# Nanobody Recognition of a Putative Aldolase: An Interface Examined Residue by Residue

## The target and its site

The target is a putative 4-hydroxy-4-methyl-2-oxoglutarate aldolase from Chloroflexota; the chain studied may be a single domain of it. The binder is a nanobody, a single antibody domain that recognizes its partner mainly through three loops, CDR1, CDR2 and CDR3. Structures and outcomes alike are computed: each effect on binding was predicted from modelled complexes, not measured at the bench. Residues are numbered sequentially along each chain.

Target sequence: MSMEIRCLFPDLGPMVGYAATATIRAKSPGHGDQTALYQHVRDVAGPRVVVVQDLDEPPGLGSLWGEVNATIFGALGCAGCVTNGCVRDLKEARAMGFHFFAAGPGVSHAYVRVESAGEPVTVGGLRVSPGDLIHADQHGVLLIPIEVAAELASAAERVVAAEQRLLRWVRSPEFDADELIERRRIKH

Starting nanobody: QVQLQESGGGTVQPGGSLKLSCSAAPEITRKIYFMGWFRQAPGQEREFVAGIWRDIGIAYYADSVKGRFTISRDNAMNAVYLQMNSVKAEDTAVYYCAAKVNPAGFTTEEFYKYWGQGTQVTVSS

Structure prediction before any mutation:
């Protein structure tokens, strides 16, 4: 993710979630479909991150994200947003723990509307498809391949299971100190 | 009343190991996004130690414990474990299990809904 997109609340720690995607415009009047975005968010597995491409040139003329939308999307199980546009109501969003990753603060809605939901987007040079796993912190935004996340979780679980098997044996009547010593020699 | 139950605290020598466990009551299990551990030494603020996303399984650690502590989960038992290795005197604290029912930020205590009673860990020679 490009350095133009900054973590506005670094004290909240990392943001993790499955991407819900949308595009917005705000420069001129038009009709949008925010209901389509709500439906798309509900269809993405939680926890969720809403990734919004601002299609205005330059981006950031109007902001989708303020206190009302942070509250609504927070209630929909979203951890926060990532956008190449701007955000509003920083104090209010921080107070509820809703992450903002954005180009910066803005002050206006302008004619902001949702142009599309559930299609791949490009934000800060990163192409994001619905359901992609997002990791974001003060150092940047990146995609985690789903298979890598599962392997990391599985490896930790295998270590715990192996330790539990050893502890059950040590605590059992079948425990043999000479056998324990021999197992340790083989492993160095 | 008690919706998170810790166990495993105690006294351990410096350089030793200890394992903490935390079980969530069945009625809250499906609501939990993230489970973790905070600790509080006397006269200090409670600080994040480690946590893990329930469904994603990705773990996070405070810098002070990275490489020494390992958090893991057992979703079938609705539990998380904190393996504490190479413990130091500075690890002496009350350790609290905590759980989030929202996906909000996890390093500050203000967004955790459920808390255990705490378990004492004492590192002494």
């Amino acid at each position: 993710m490009s350095m133009e997109i900054r973590c506005l609340f670094p004290d909240l720690g990392p943001m993790v979630g499955y991407a819900a995607t949308a595009t917005i415009r705000a420069k001129s009047p038009g009709h949008g479909d925010q209901t389509a975005l709500y439906q798309h968010v509900r269809d993405v597995a939680g926890p969720r991150v809403v990734v919004v491409q601002d299609l205005d040139e330059p981006p950031g003329l109007g902001s989708l994200w303020g206190e009302v939308n942070a509250t609504i999307f927070g209630a929909l199980g979203c951890a926060g947003c990532v956008t190449n546009g701007c955000v509003r109501d920083l104090k209010e969003a921080r107070a509820m723990g809703f992450h903002f990753f954005a180009a910066g603060p803005g002050v206006s809605h302008a004619y902001v509307r949702v142009e599309s939901a559930g299609e791949p987007v490009t934000v800060g040079g990163l192409r994001v498809s619905p359901g992609d796993l997002i990791h974001a912190d003060q150092h940047g935004v990146l995609l985690i391949p789903i298979e890598v996340a599962a392997e990391l979780a599985s490896a930790a679980e295998r270590v715990v299971a192996a330790e539990q098997r050893l502890l059950r044996w040590v605590r059992s009547p079948e425990f043999d100190a000479d056998e324990l010593i021999e197992r340790r020699r083989i492993k160095h | 009343q008690v919706q998170l139950q810790e166990s495993g605290g105690g006294t351990v020598q410096p350089g030793g190991s200890l394992k903490l466990s935390c079980s969530a009551a069945p009625e809250i299990t499906r609501k939990i996004y993230f489970m973790g551990w905070f600790r509080q030494a006397p006269g200090q603020e409670r600080e994040f130690v480690a946590g893990i996303w329930r469904d994603i399984g990705i773990a996070y650690y405070a810098d002070s414990v990275k490489g020494r502590f390992t958090i893991s989960r057992d979703n079938a038992m609705n539990a998380v474990y904190l393996q504490m290795n190479s413990v130091k005197a500075e690890d002496t604290a009350v350790y609290y299990c905590a759980a989030k029912v929202n996906p909000a930020g996890f390093t500050t205590e203000e967004f955790y809904k459920y808390w255990g009673q705490g378990t004492q860990v004492t590192v002494s020679s």

The site on the target is largely apolar. Its floor includes Val16, Tyr18 and Leu133 on strands, with Pro14 and Pro47 on neighboring loops. To one side lie the small residues Gly77, Cys78 and Ala79, and close by is the stretch from Arg94 to Gly97. A helix carrying Ala149, Ala153, Glu157 and Val160 forms another edge.

In the starting model, Trp53 and Ile56 of the binder's CDR2 covered the strands and Pro47, while Tyr60 reached Pro14, Val16 and His135. CDR3 ran across the remainder: Pro103 lay against Gly77, Cys78 and Ala79, Phe106 and Thr107 met the segment from Asp11 to Pro14, and Phe111 sat over Leu12 and Ala95 to Gly97. Glu110 formed a salt bridge with the target's Arg94. In what follows, "the parent" is the running best design, to which each mutation was applied.

## CDR3 across the target's loops

The first variant carried Phe106 to Pro, in the middle of CDR3. In the parent, here the starting nanobody, Phe106 lay against the target's Pro14, and its backbone hydrogen-bonded to the backbone of Leu12. Phe106 to Pro in the binder was predicted to strengthen binding to the target, and the variant became the new parent. Pro106 now contacted both Gly13 and Pro14, though the backbone hydrogen bond was gone. Nearby, Trp53 exchanged Pro47 for Pro14, and Tyr60 lost its contacts with Val16 and His135. A compact, rigid ring may suit this small loop better than a large aromatic one.

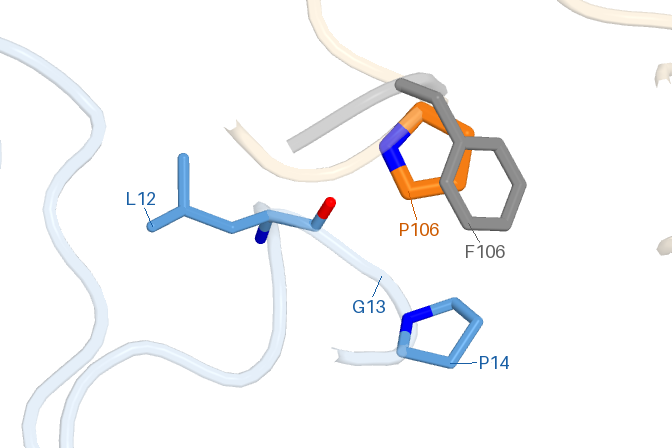
Close-up of Phe106 to Pro, with the old side chain in gray, the new one in orange and the target's Leu12, Gly13 and Pro14 in blue. Here and below, any dashes link polar atoms that lie close in one sampled model; the description keeps to bonds found in a majority of the models.

The next mutation was Pro103 to Met, at the start of the same loop, where the proline rested on the target's Gly77, Cys78 and Ala79. Binding to the target under Pro103 to Met was predicted to be severely impaired, so Pro103 stayed. The modelled methionine kept all three contacts and added Pro47, so the contacts do not explain the loss. One possibility is that a long, flexible side chain is a poor substitute for a rigid ring here.

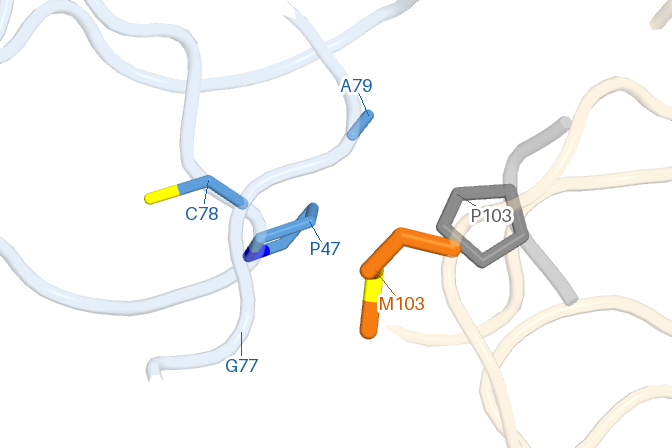
Close-up of Pro103 to Met beside the target's Pro47, Gly77, Cys78 and Ala79.

Phe111 to Trp tested a larger aromatic group toward the far end of CDR3. In the parent, Phe111 covered the target's Ala95, Met96 and Gly97. The mutation was expected to weaken binding greatly, and the parent was retained. The model did not place the variant reliably, so no new contacts can be read from it. The greater bulk of tryptophan may be hard to accommodate beside these residues.

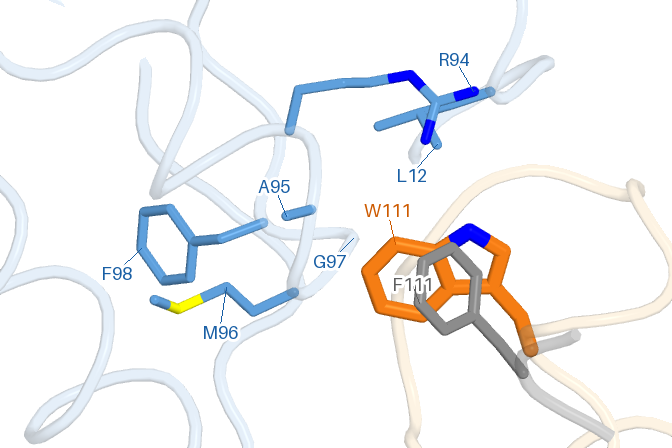
Close-up of Phe111 to Trp, laid onto the earlier design's pose, with the target's Leu12, Arg94, Ala95, Met96, Gly97 and Phe98.

Thr108 to Leu changed a CDR3 residue that only grazed the target's Asp11, Leu12 and Arg94. The Thr108 to Leu variant binds the target better, probably, according to the prediction, and Leu108 was carried forward alongside Pro106. The new side chain touched the same three residues, just as lightly. The contact list therefore accounts for little of the gain, although an apolar side chain is a more natural neighbor for Leu12 than threonine's hydroxyl.

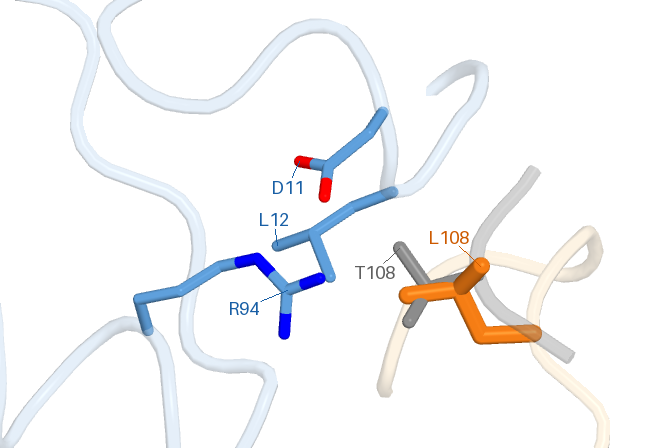
Close-up of Thr108 to Leu near the target's Asp11, Leu12 and Arg94.

## CDR2 and the root of CDR3

Asp55 to Asn removed a negative charge from the tip of CDR2. Asp55 had no lasting contact with the target in the parent. Looking at Asp55 to Asn, the predicted verdict was neutral, and the aspartate was kept. Asn55 came only marginally near the target's Gly46. With so little contact on either side of the change, neither the charge nor its loss seems to matter much here.

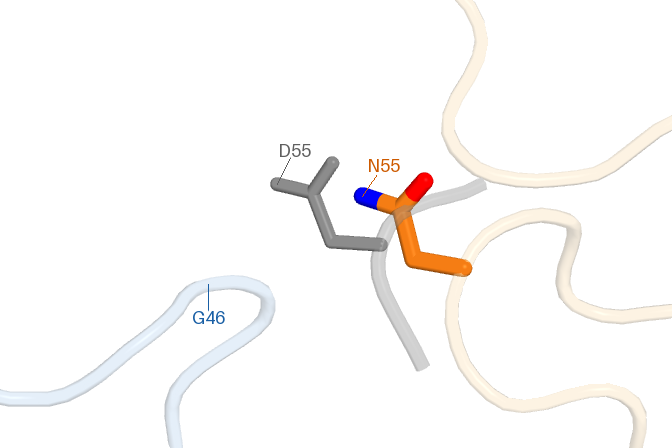
Close-up of Asp55 to Asn near the target's Gly46.

Lys100 to Ala shortened a residue at the root of CDR3 that likewise made no lasting contact with the target. The interface with Lys100 to Ala was predicted to be likely worse than the parent's, and the lysine remained. Ala100 touched nothing on the target either. The differences lay elsewhere: Tyr33 gained contact with Gly46, while Ile58 lost Ala149 and Pro106 lost Gly13. Why removing this lysine should cause those shifts is not evident from the contacts.

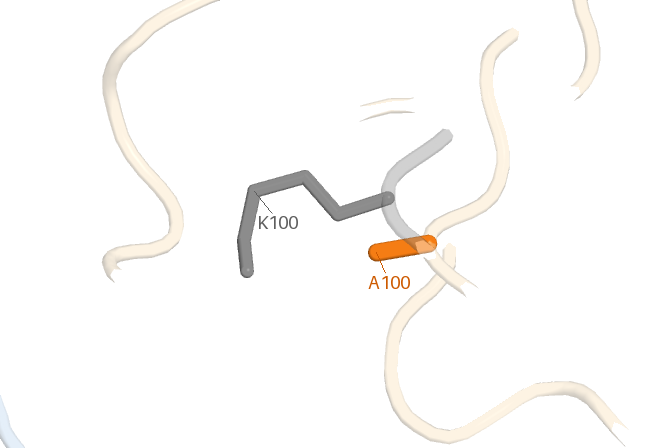
Close-up of Lys100 to Ala, where no target residue is close enough to be drawn.

Tyr60 to Arg replaced an aromatic side chain at the end of CDR2 with a charged one. In the parent, Tyr60 lay against the target's Pro14. Tyr60 to Arg in the binder was predicted to weaken binding to the target strongly, and it was not adopted. Arg60 still reached Pro14, but Thr107 lost its contact with Leu12 and its side-chain hydrogen bonds to the backbone of Asp11 and Leu12. A likely reason is that arginine brings a charge to a proline that offers it no partner, whereas tyrosine brings an aromatic face.

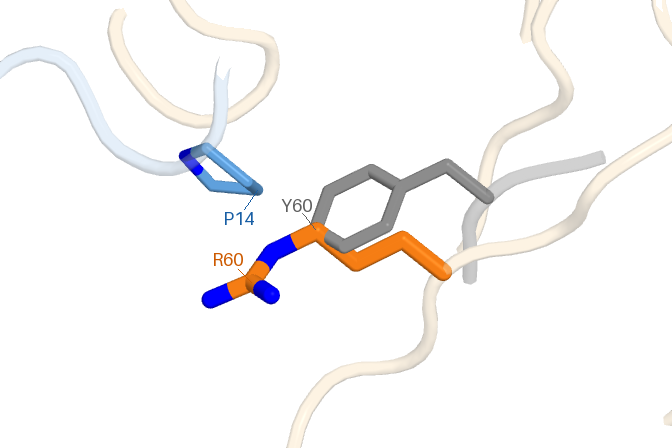
Close-up of Tyr60 to Arg against the target's Pro14.

Trp53 to Tyr exchanged one aromatic residue for a smaller one at the center of CDR2. The parent's Trp53 covered the target's Pro14 and Val16. Binding to the target under Trp53 to Tyr was predicted to be severely impaired, so the tryptophan stayed. Tyr53 kept Val16 but lost Pro14. Tyr33 gained Gly46 and Pro103 gained Pro47, yet Ile58 lost Ala149, Pro106 lost Gly13, and Thr107 lost its hydrogen bond to the backbone of Asp11. The smaller ring probably covers too little of this apolar patch.

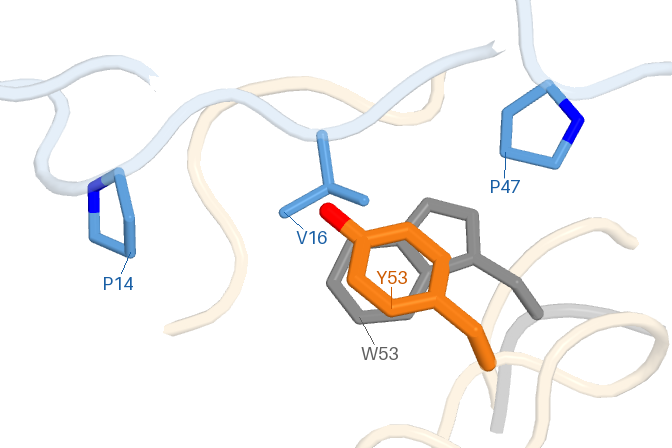
Close-up of Trp53 to Tyr over the target's Pro14, Val16 and Pro47.

## The middle of CDR3

Pro106 to Ala returned to the residue introduced in the first variant, which in the parent rested on the target's Gly13 and Pro14. The mutation was expected to weaken binding greatly, and Pro106 was retained. Ala106 made only faint contact with Leu12 and Pro14. Ile58 lost Ala149, and Thr107 lost its hydrogen bonds to the backbone of Asp11 and Leu12. Alanine lacks both the surface and the rigidity of the proline ring, and either could matter.

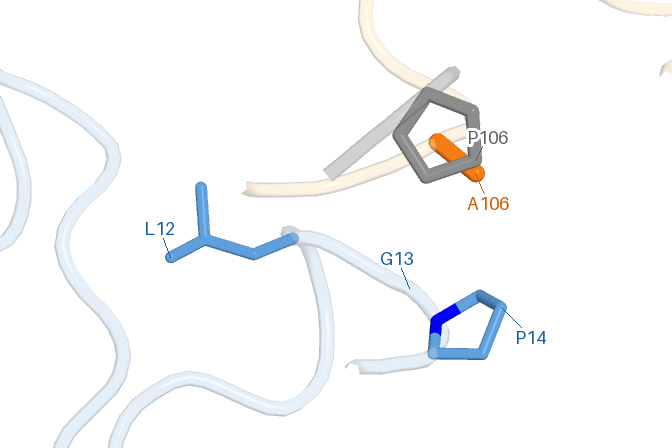
Close-up of Pro106 to Ala near the target's Leu12, Gly13 and Pro14.

Two mutations then came together: Pro106 to Asn and Leu108 to Met. In the parent, Pro106 met Gly13 and Pro14, while Leu108 lightly touched Asp11, Leu12 and Arg94. The double variant binds the target far worse, probably, by the same kind of prediction, and neither mutation was kept. The backbone of Asn106 hydrogen-bonded to that of Leu12, and its side chain to the backbone of Pro14. Met108 touched the same residues as leucine had. Ala104 gained Ala79, but Thr107 lost its packing on Leu12 and its hydrogen bond to that residue's backbone. The added polar contacts evidently did not compensate, though the pair cannot show which mutation did the harm.

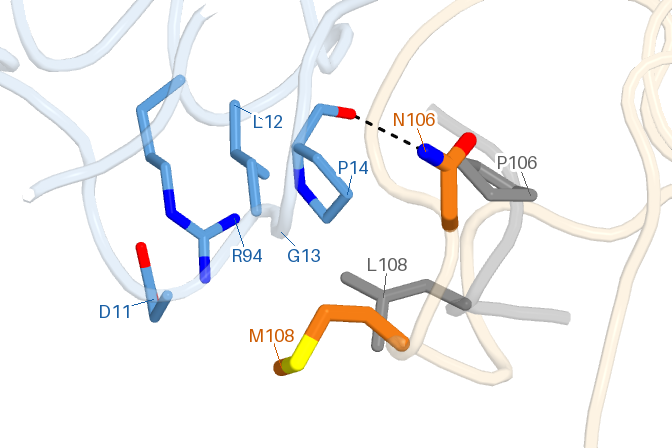
Close-up of Pro106 to Asn with Leu108 to Met, near the target's Asp11, Leu12, Gly13, Pro14 and Arg94.

Pro103 to Met was examined again, this time with Leu108 in the parent. Pro103 still rested on Gly77, Cys78 and Ala79 of the target. Looking at Pro103 to Met, the predicted verdict was strongly unfavorable, and the proline stayed. This time the methionine could not be placed with any certainty, so its contacts are unknown. The agreement between the two backgrounds again fits a preference for the rigid ring over a flexible chain.

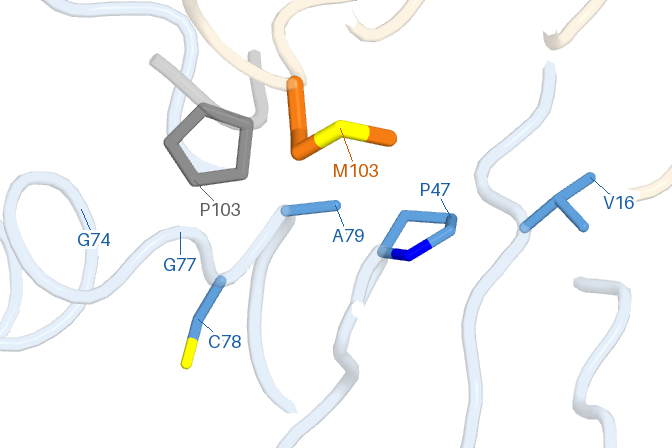
Close-up of Pro103 to Met in the later parent, with the target's Val16, Pro47, Gly74, Gly77, Cys78 and Ala79.

Pro106 to Leu put a larger, flexible apolar side chain where proline met Gly13 and Pro14. The resulting interface was predicted to be likely far worse than the parent's, and Pro106 remained. The model gave no dependable position for the leucine. Since leucine is also apolar, greasiness alone does not seem to be what this position needs; the compact, rigid shape of proline may matter more.

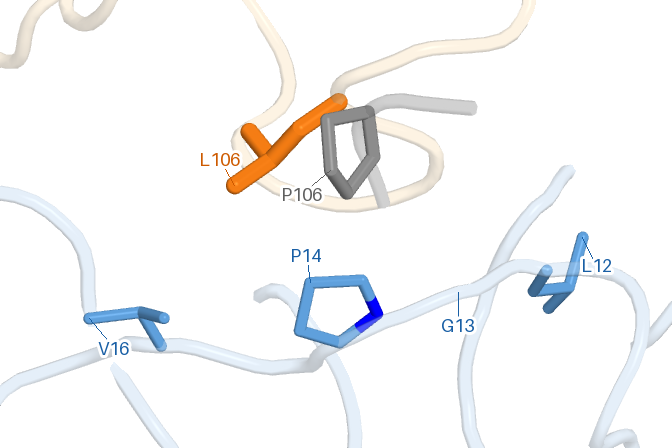
Close-up of Pro106 to Leu near the target's Leu12, Gly13, Pro14 and Val16.

Leu108 to Val trimmed the side chain that grazed the target's Asp11, Leu12 and Arg94. Leu108 to Val in the binder was predicted to leave binding to the target about as it was, and leucine was kept. Val108 made a firmer contact with Leu12 but none with the other two. Both residues are apolar and branched, which may be why one can stand in for the other.

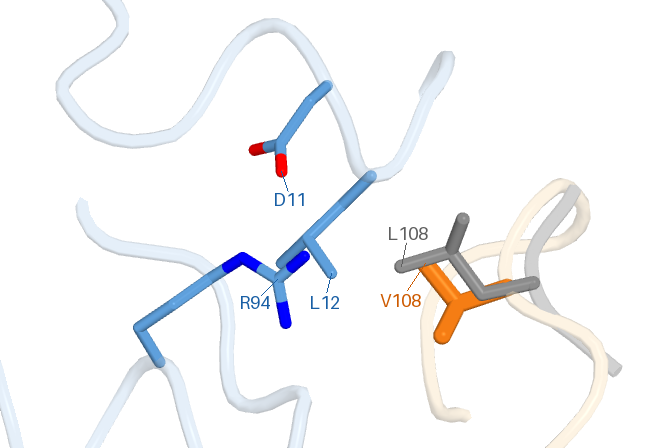
Close-up of Leu108 to Val near the target's Asp11, Leu12 and Arg94.

## The helix edge and the far side of CDR3

Gly57 to Leu added a bulky side chain to CDR2 where the glycine lay only lightly against Ala153 on the target's helix. Binding to the target under Gly57 to Leu was predicted to be severely impaired, and the glycine stayed. Leu57 did rest on Ala153, but Trp53 lost Pro14 and Ile58 lost Ala149. The added bulk probably costs more in the surrounding fit than its own contact returns.

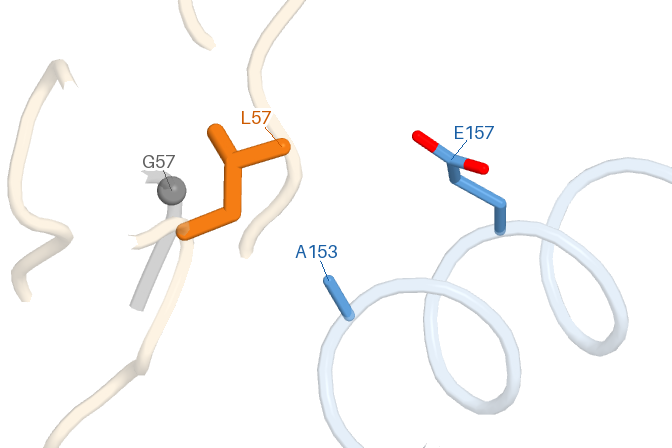
Close-up of Gly57 to Leu beside the target's Ala153 and Glu157.

Glu110 to Gln removed a charge from CDR3. The starting model had paired Glu110 with the target's Arg94 in a salt bridge, but in the parent the two were only in slight contact. The mutation was expected to leave binding about as it was, and Glu110 was kept. Gln110 had no lasting contact with the target. An acid that scarcely engages its basic neighbor may have little to lose when neutralized.

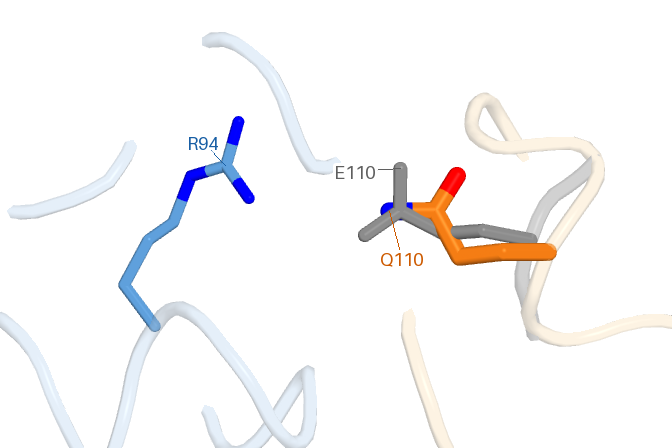
Close-up of Glu110 to Gln near the target's Arg94.

Thr107 to Leu and Phe111 to Val were made together. In the parent, the Thr107 side chain hydrogen-bonded to the backbone of Asp11 and Leu12 and also packed against Leu12, while Phe111 covered Leu12, Ala95, Met96 and Gly97. The double variant binds the target better, probably, on the model's evidence, and both mutations entered the new parent. Leu107 spread over Asp11, Leu12 and Gly13, and its backbone hydrogen-bonded to that of Leu12. Val111 retained only a slight touch on Met96. The backbone of Gly105 gained a hydrogen bond to that of Gly97, while Ile58 lost Ala149. Broader apolar contact from Leu107 may have outweighed the lost hydrogen bonds, but the two contributions were not separated.

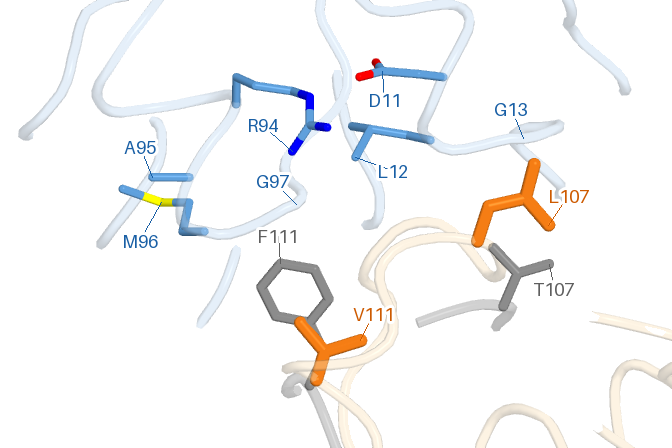
Close-up of Thr107 to Leu with Phe111 to Val, near the target's Asp11, Leu12, Gly13, Arg94, Ala95, Met96 and Gly97.

Val111 to Thr then exchanged an apolar side chain for a polar one of similar size, at a position that only brushed the target's Met96. Looking at Val111 to Thr, the predicted verdict was neutral, and valine was kept. Thr111 made the same slight contact. With so little of the side chain engaged, its polarity probably matters little.

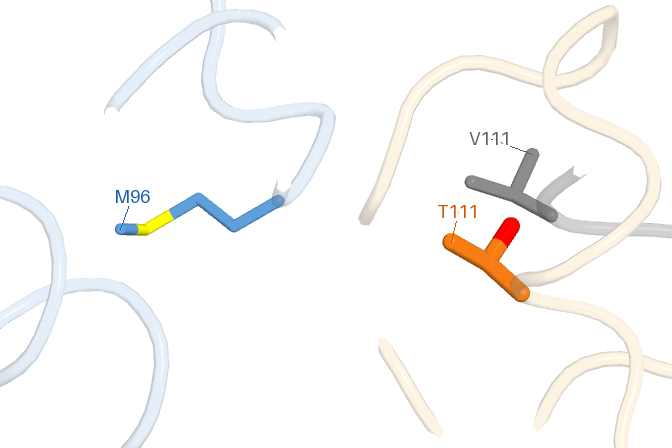
Close-up of Val111 to Thr near the target's Met96.

## The complex as a whole

The best design overall was therefore the one carrying Pro106, Leu107, Leu108 and Val111. It was predicted to bind far better than the starting nanobody, and its modelled interface was a confident one.

Final nanobody: QVQLQESGGGTVQPGGSLKLSCSAAPEITRKIYFMGWFRQAPGQEREFVAGIWRDIGIAYYADSVKGRFTISRDNAMNAVYLQMNSVKAEDTAVYYCAAKVNPAGPLLEEVYKYWGQGTQVTVSS

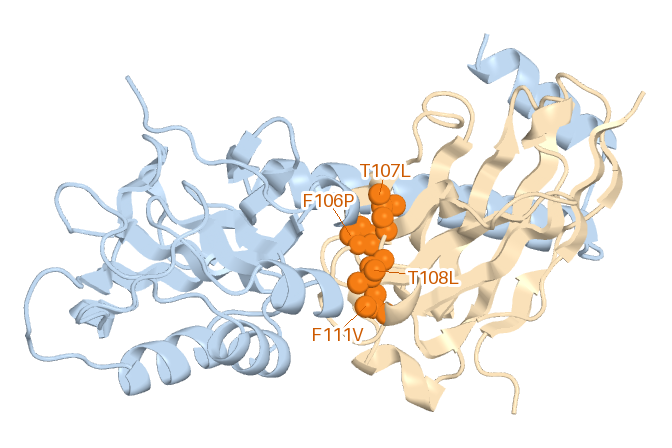
The whole final complex, with the target in pale blue, the binder in pale orange and the side chains that differ from the start as orange spheres.

## What this target wants from a binder

The predictions favor a largely apolar CDR3 laid along the target's segment from Asp11 to Pro14. At position 106 they favor proline: phenylalanine did less well, alanine and leucine did much worse, and asparagine failed in company with a second mutation. Proline is also favored over methionine at 103, against Gly77 to Ala79. Leucine at 107 looks promising over Leu12, but its benefit was never separated from that of Val111. At 108, leucine was favored over threonine and matched by valine.

In CDR2, the predictions favor a broad tryptophan at 53 over Pro14 and Val16, an aromatic tyrosine rather than arginine at 60 against Pro14, and glycine rather than leucine at 57, beside the helix. Position 111 seems to need little: valine and threonine were equivalent, whereas tryptophan was strongly disfavored in the earlier parent. Charge at 55 and 110 could be removed without predicted cost, but Lys100 is better left alone, even though its role is unexplained.

What to avoid, then, is a charge set against Pro14, extra bulk at tight positions, and flexible chains in place of the two prolines. New contacts are not proof of a better fit, either: Met103 and Leu57 both gained them in variants predicted to bind far worse.